# Substitutions in a minibinder against a bacterial MoaD/ThiS family protein

Our target is a bacterial MoaD/ThiS family protein.

Target sequence: MQEEQNITVFVKLYAILAKYAGVPIMHQPLRLEIPAGTRLLQLFERLGIPDDEVKTAFVNSTMQPPEYVLREGDHVGIFPPVGGGATEHSVCGII

Starting design: DSEEERLRDYIEILEALYPAILKKLREKGMSENFIKNMFSRLIKRIKKARKPVKLAEEAIDLFFRIVKILQQ

Co-folded model of the target and the binder:
């Protein structure tokens, strides 16, 4: 017997990634039912997000690697790469 | 797609990253109001900057680095 247990996760896609939600932005976060044992990388694949369009993902306010195994009720934020390279010097003066 | 939309999107990213930073700084003894005021000043300065989208991108990159450091 295979276990067909699903878990529920809540996914918010930021900036240009919102196009992969398939719904207007007001319908985020997305409530998804996915198989137990699904990893973040597999979540990106299920959403149709190319690997090079994900900078990082947060799960419950903690940055997690693509190998992270999702759990029931996880709140996931997926973030794209932003901007170009040598930018650190400008922000140091703000904070 | 417009510069205004990009700026709004990027500010939303900063707002999403902010709670992780707030939590860790509070654990180090900073007052919540102080941290909120610093964040508010950052957003205001970005909106008034000569190149607001670029400054927001730099802030986002810095925030990602800070969260990663605070998590180890």

Every structure and binding outcome here comes from prediction, and none from measurement.

## Variant 1

We begin in the binder's third helix, changing leucine 55 to isoleucine and glutamate 58 to lysine. Predicted binding is essentially unchanged. Leu55 lay against the target's Ile94, and Glu58 against its Ser90. Neither replacement holds a steady contact, and the pose shifts, so these contacts seem dispensable. The starting design remains the best design so far.

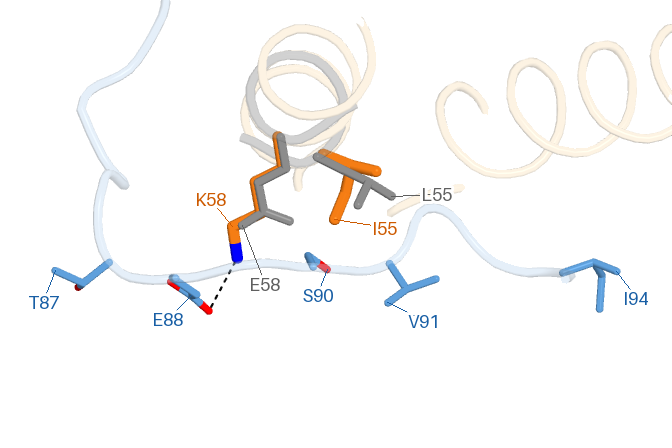
Glutamate 58 to lysine and leucine 55 to isoleucine near the target's Ser90 and Ile94, with old side chains gray, new ones orange and target residues blue. Each close-up shows one of several predicted models, with close polar atoms joined by dashes; the text counts only contacts that most of the models share.

## Variant 2

In the same helix, we change glutamate 58 to tyrosine and arginine 65 to serine. Again, predicted binding is about the same. The binder gives up its contact with the target's Ser90 and a faint one with Glu88, apparently at little cost. We keep neither substitution.

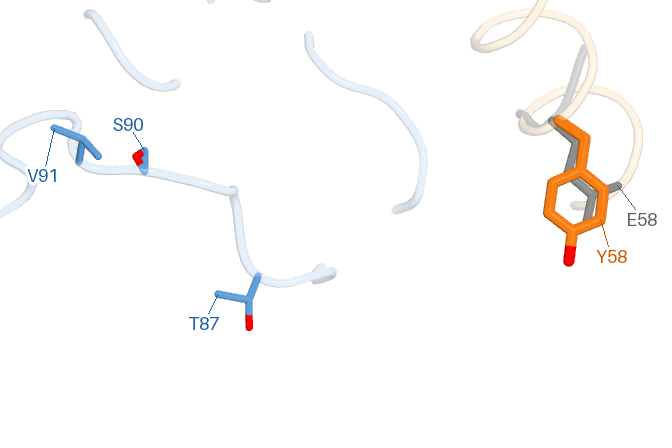
Glutamate 58 to tyrosine, with the target's Thr87, Ser90 and Val91.

## Variant 3

Now take glutamate 12 to tyrosine in the first helix, and arginine 45 to isoleucine in the second. Predicted binding is reduced. Glu12 formed a salt bridge with the target's Lys12 and leaned on Tyr14. Tyrosine keeps Tyr14 and reaches His27, but has no charge to offer the lysine. Ile45 also loses arginine's hydrogen bond to the backbone of the target's Gly93. Either loss could matter, and we set the pair aside.

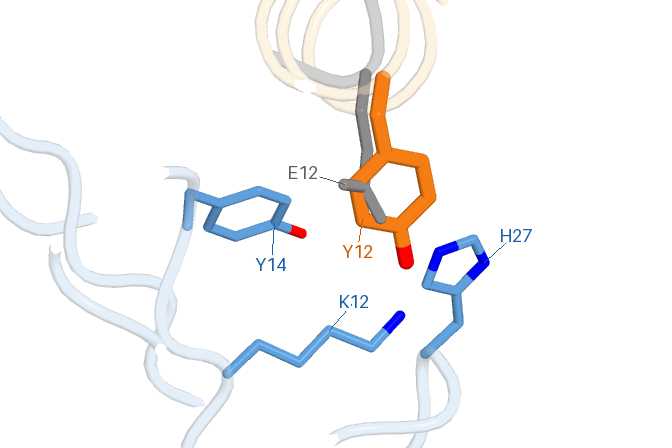
Glutamate 12 to tyrosine, with the target's Lys12, Tyr14 and His27.

## Variant 4

Back in the third helix, we try phenylalanine 64 to methionine and valine 67 to leucine. This pair reduces predicted binding. Phe64 spread across the target's Lys55, Thr56, Phe58 and Phe79, whereas methionine holds only Thr56 and Phe79. Leu67 keeps the target's Phe58 but loses Met63. Both replacements are hydrophobic, so shape probably matters on this surface. Neither is kept.

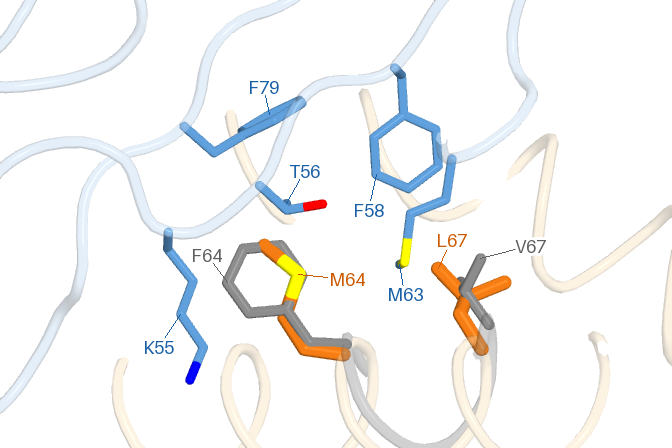
Phenylalanine 64 to methionine and valine 67 to leucine, with the target's Thr56, Phe58, Met63 and Phe79.

## Variant 5

Next come alanine 16 to tryptophan in the first helix and glutamate 57 to tyrosine in the third. Predicted binding is sharply reduced, and no reliable placement emerges. Ala16 sat against the target's Tyr14 and Phe79, and Glu57 against Val82 and Gly83. Large rings may not fit in one or both places, though we have no trustworthy structure to check. We discard the variant.

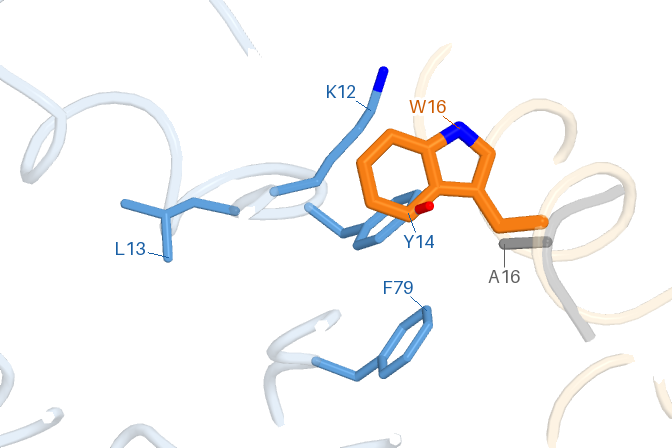
Alanine 16 to tryptophan, overlaid on the earlier design's pose, with the target's Tyr14 and Phe79.

## Variant 6

Here we change glutamate 12 to glutamine and isoleucine 13 to phenylalanine in the first helix, plus alanine 59 to methionine in the third. Predicted binding is greatly reduced, and the binder's placement becomes uncertain. Glutamine removes the charge that paired with the target's Lys12, while phenylalanine may crowd Tyr14 and Phe79, where Ile13 rested. Ala59 had no stable contact. We cannot separate the effects, and keep none of them.

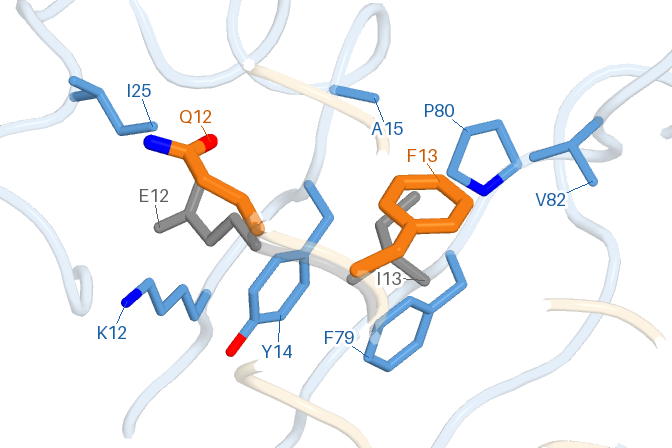
Isoleucine 13 to phenylalanine and glutamate 12 to glutamine, with the target's Lys12, Tyr14 and Phe79.

## Variant 7

Consider isoleucine 13 to methionine in the first helix, with valine 67 to isoleucine in the third. Predicted binding is improved. Met13 retains the target's Tyr14 and Phe79 and also reaches Pro80, plausibly because a long, flexible chain can follow the surface. Ile67 adds a little bulk while keeping the target's Phe58 and Met63. The credit belongs to the pair, and this becomes the best design so far.

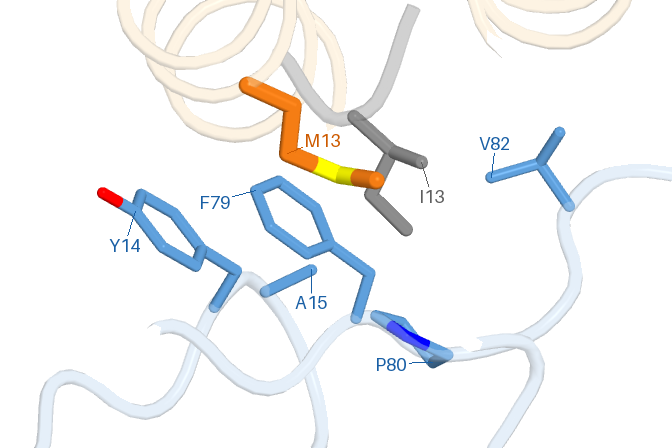
Isoleucine 13 to methionine, with the target's Tyr14, Phe79 and Pro80.

## Variant 8

On that background, we change glutamate 12 to methionine in the first helix, with isoleucine 60 to leucine and aspartate 61 to histidine in the third. The result is reduced predicted binding. Leu60 still meets the target's Val82, and His61 gains backbone hydrogen bonds to Val82 and Gly84. But Met12 only grazes the target's Lys12 and Tyr14. The lost salt bridge may outweigh the gains, and we keep none of these substitutions.

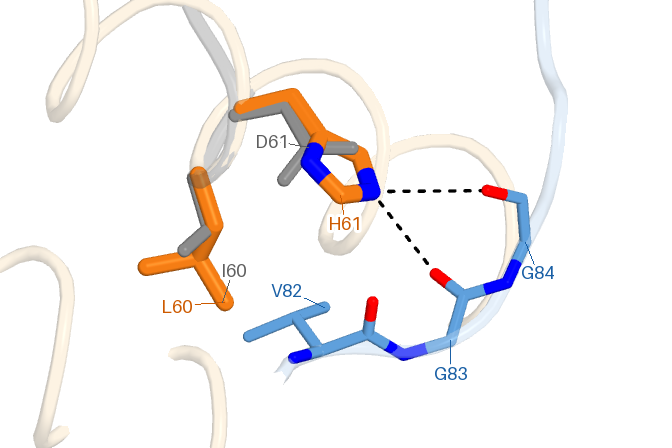
Aspartate 61 to histidine and isoleucine 60 to leucine, with the old binder overlaid on the new pose beside the target's Val82, Gly83 and Gly84.

## Variant 9

This variant takes leucine 17 to tyrosine in the first helix, and glutamate 57 to tryptophan and glutamine 71 to methionine in the third. Predicted binding is heavily reduced, with no dependable model of the complex. Rings at 17 and 57 may crowd their former partners, the target's Phe58 and Phe79 and its Val82 and Gly83, respectively. Methionine also cannot make Gln71's hydrogen bond to the backbone of the target's Met63. We leave all three behind.

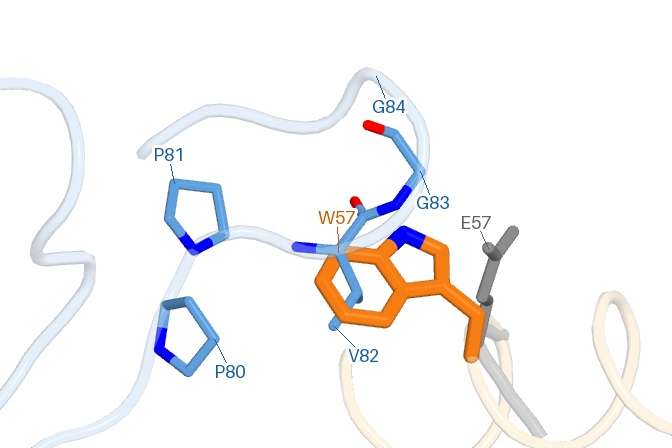
Glutamate 57 to tryptophan, overlaid on the earlier design's pose, with the target's Val82 and Gly83.

## Variant 10

Now we try leucine 17 to phenylalanine in the first helix, with glutamate 57 to methionine and lysine 68 to aspartate in the third. Predicted binding is reduced by a wide margin. Phe17 still meets the target's Phe58 and Phe79, Met57 keeps Gly83 but loses Val82, and position 68 still just brushes Met63. These modest differences do not explain so large a drop. The variant is not kept.

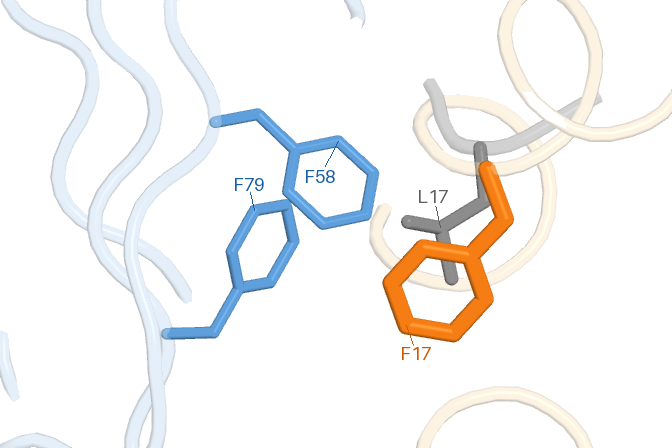
Leucine 17 to phenylalanine, with the target's Phe58 and Phe79.

## Variant 11

We change aspartate 9 to phenylalanine in the first helix and phenylalanine 64 to leucine in the third. Predicted binding is sharply reduced. Phe9 touches the target's Ala15, as aspartate did. Leu64 meets the target's Thr56 and Phe58 but loses Lys55 and Phe79, and the binder's Glu12 slips off Tyr14. Leucine may cover this patch less well than a flat ring, though Phe9 could contribute. We keep neither.

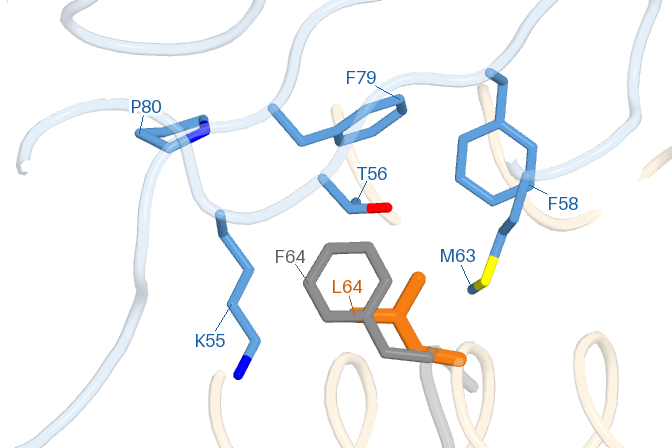
Phenylalanine 64 to leucine, with the target's Lys55, Thr56, Phe58 and Phe79.

## Variant 12

Here each helix gets a substitution: proline 19 to lysine, lysine 36 to arginine and aspartate 61 to asparagine. Together they improve predicted binding. Asp61 only grazed the target's Val82, whereas Asn61, whose amide can donate a hydrogen bond, engages its backbone.

Positions 19 and 36 make no stable contact before or after. Yet the binder's Ala20 now meets the target's Ser61, and its Lys24 hydrogen bonds to Thr62. Removing a proline may let the first helix settle closer, though no substitution is isolated here. All three carry forward into the best design so far.

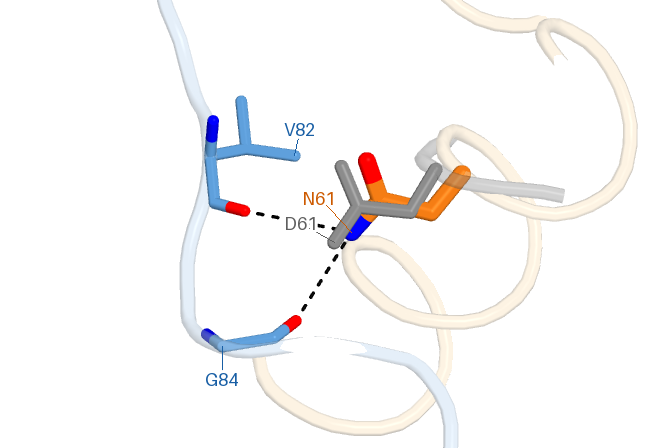
Aspartate 61 to asparagine, with the old binder overlaid on the new pose beside the target's Val82 and Gly84.

## Variant 13

Next are aspartate 9 to phenylalanine and lysine 24 to tyrosine in the first helix, with glutamate 58 to tyrosine in the third. Predicted binding is greatly reduced. Phe9 adds a contact with the target's Ile25. Tyr24 trades the hydrogen bond to the target's Thr62 for one to the Met63 backbone, and Tyr58 leaves Ser90 for Ala86 and Val91. The binder's Ala20 and Gln71 also lose the target's Ser61 and Thr62, respectively. Tyr58 was tolerated earlier, so suspicion leans toward the first helix. We keep nothing here.

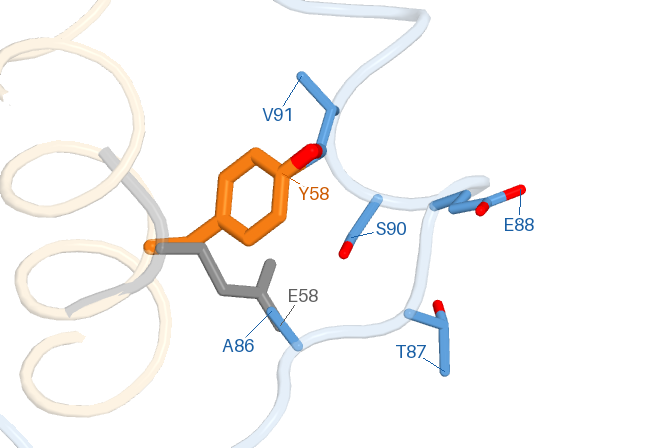
Glutamate 58 to tyrosine, with the target's Ala86, Ser90 and Val91.

## Variant 14

We change methionine 30 to leucine in a binder loop and asparagine 33 to aspartate in the second helix. Predicted binding is effectively unchanged. Neither position steadily touches the target before or after, which probably explains it. The best design so far stands.

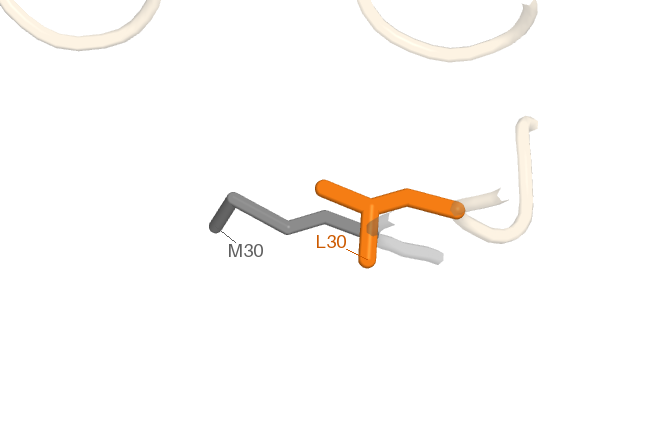
Methionine 30 to leucine, with no target residue near enough to draw.

## Variant 15

Take arginine 45 to asparagine in the second helix and leucine 55 to isoleucine in the third. Predicted binding stays about level. In this background, Arg45 only skims the target's Gly93 and Leu55 has no stable partner, so there seems little to lose. The replacements make no lasting contact and are not adopted.

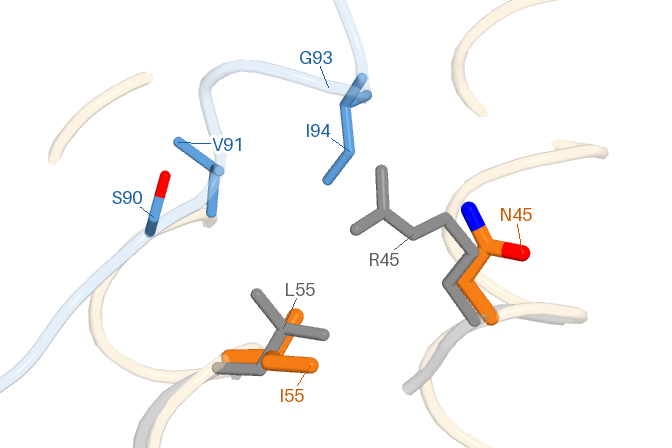
Leucine 55 to isoleucine and arginine 45 to asparagine, with the target's Gly93 and Ile94.

## Variant 16

Across the three helices, we change aspartate 9 to glutamine, arginine 45 to tryptophan and asparagine 61 to serine. Predicted binding is reduced. Gln9 keeps the target's Ala15, and Trp45 finds no steady partner. The shorter Ser61 loses the hydrogen bond to the target's Val82 backbone, a plausible cause but not an isolated one. We set the variant aside.

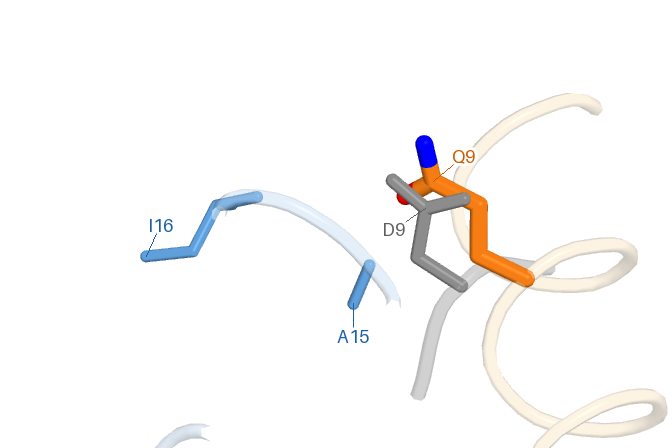
Aspartate 9 to glutamine, with the target's Ala15 and Ile16.

## Variant 17

Now come glutamate 32 to lysine and arginine 45 to glutamate in the second helix, with leucine 55 to asparagine in the third. These leave predicted binding essentially unchanged. Only Arg45's faint contact with the target's Gly93 disappears. Even reversed charges seem tolerated at these peripheral positions, but we do not carry them forward.

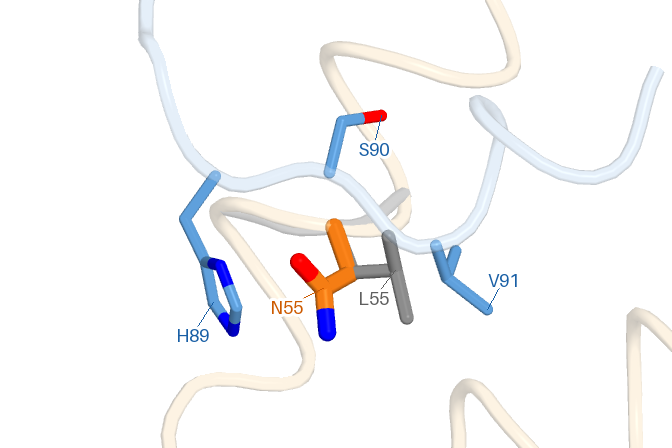
Leucine 55 to asparagine, with the target's His89, Ser90 and Val91.

## Variant 18

In the third helix, we try asparagine 61 to methionine and phenylalanine 64 to tryptophan. Predicted binding is strongly reduced. Met61 loses the hydrogen bond to the target's Val82 backbone, and Trp64 gains Val82 but loses Phe58. Elsewhere, the binder's Glu12 gains a hydrogen bond to the target's His27, while its Lys24 leaves Thr62 and its Glu57 leaves Val82. The larger ring may be unsettling the wider interface. Neither substitution stays.

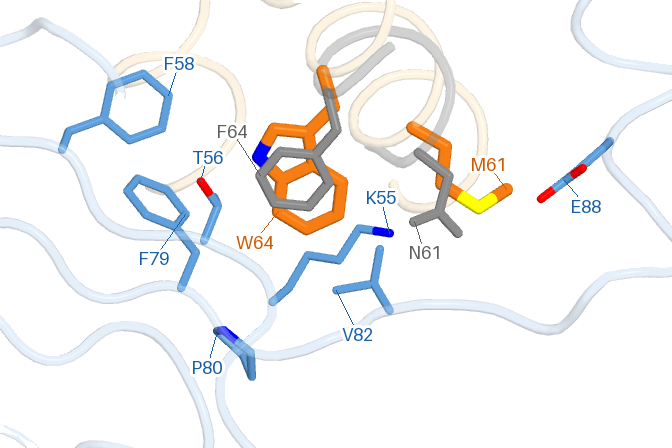
Phenylalanine 64 to tryptophan and asparagine 61 to methionine, with the target's Phe58, Phe79 and Val82.

## Variant 19

We change leucine 42 to methionine in the second helix and alanine 59 to methionine in the third. Predicted binding shows no real change. Met42 gives up leucine's contact with the target's Ile94, and position 59 remains without a partner. Once more, the target's C-terminal end seems to matter little, and we keep neither substitution.

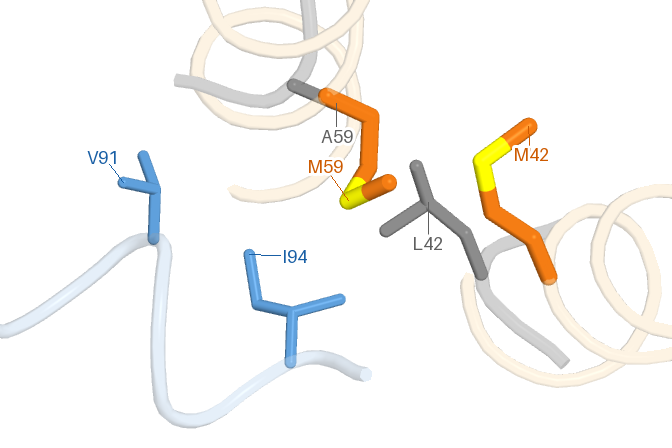
Leucine 42 to methionine and alanine 59 to methionine, with the target's Val91 and Ile94.

## What this target wants from a binder

The best design overall is variant 12, with a confidently modelled interface and improved predicted binding over the start. It carries isoleucine 13 to methionine, proline 19 to lysine, lysine 36 to arginine, aspartate 61 to asparagine and valine 67 to isoleucine.

Final design: DSEEERLRDYIEMLEALYKAILKKLREKGMSENFIRNMFSRLIKRIKKARKPVKLAEEAINLFFRIIKILQQ

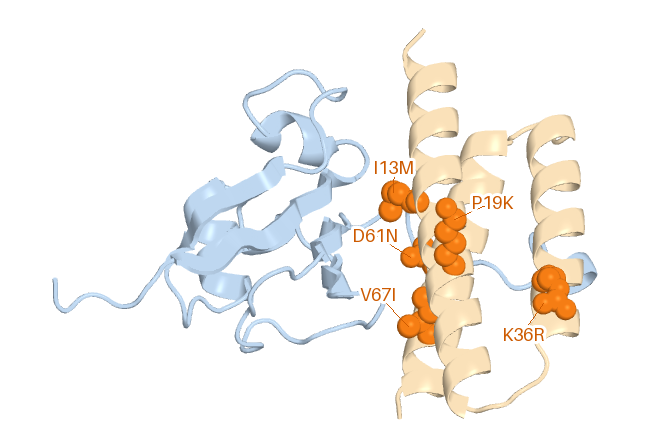
The final complex, with the target pale blue, the binder pale orange and side chains that differ from the start as orange spheres.

The predictions favor well-fitted hydrophobic side chains from the binder's first and third helices against the target's Tyr14, Phe58, Met63 and Phe79. That means flexible methionine at 13, small alanine at 16, leucine at 17, phenylalanine at 64 and isoleucine at 67.

Around that core, they favor polar partners: the binder's Glu12 for the target's Lys12, Asn61 for the Val82 backbone, Lys24 for Thr62 and Gln71 for the Met63 backbone. Binder positions 45, 55 and 58, toward the target's C-terminal end, appear more forgiving.

As for what to avoid, every variant that replaces the binder's Asp9, Glu12, Glu57 or Phe64 has reduced predicted binding, as does every one that puts an aromatic ring at 13, 16 or 17. Those substitutions always came with others, so these preferences are inferences. Overall, the predictions favor a close fit with the polar contacts intact over added bulk.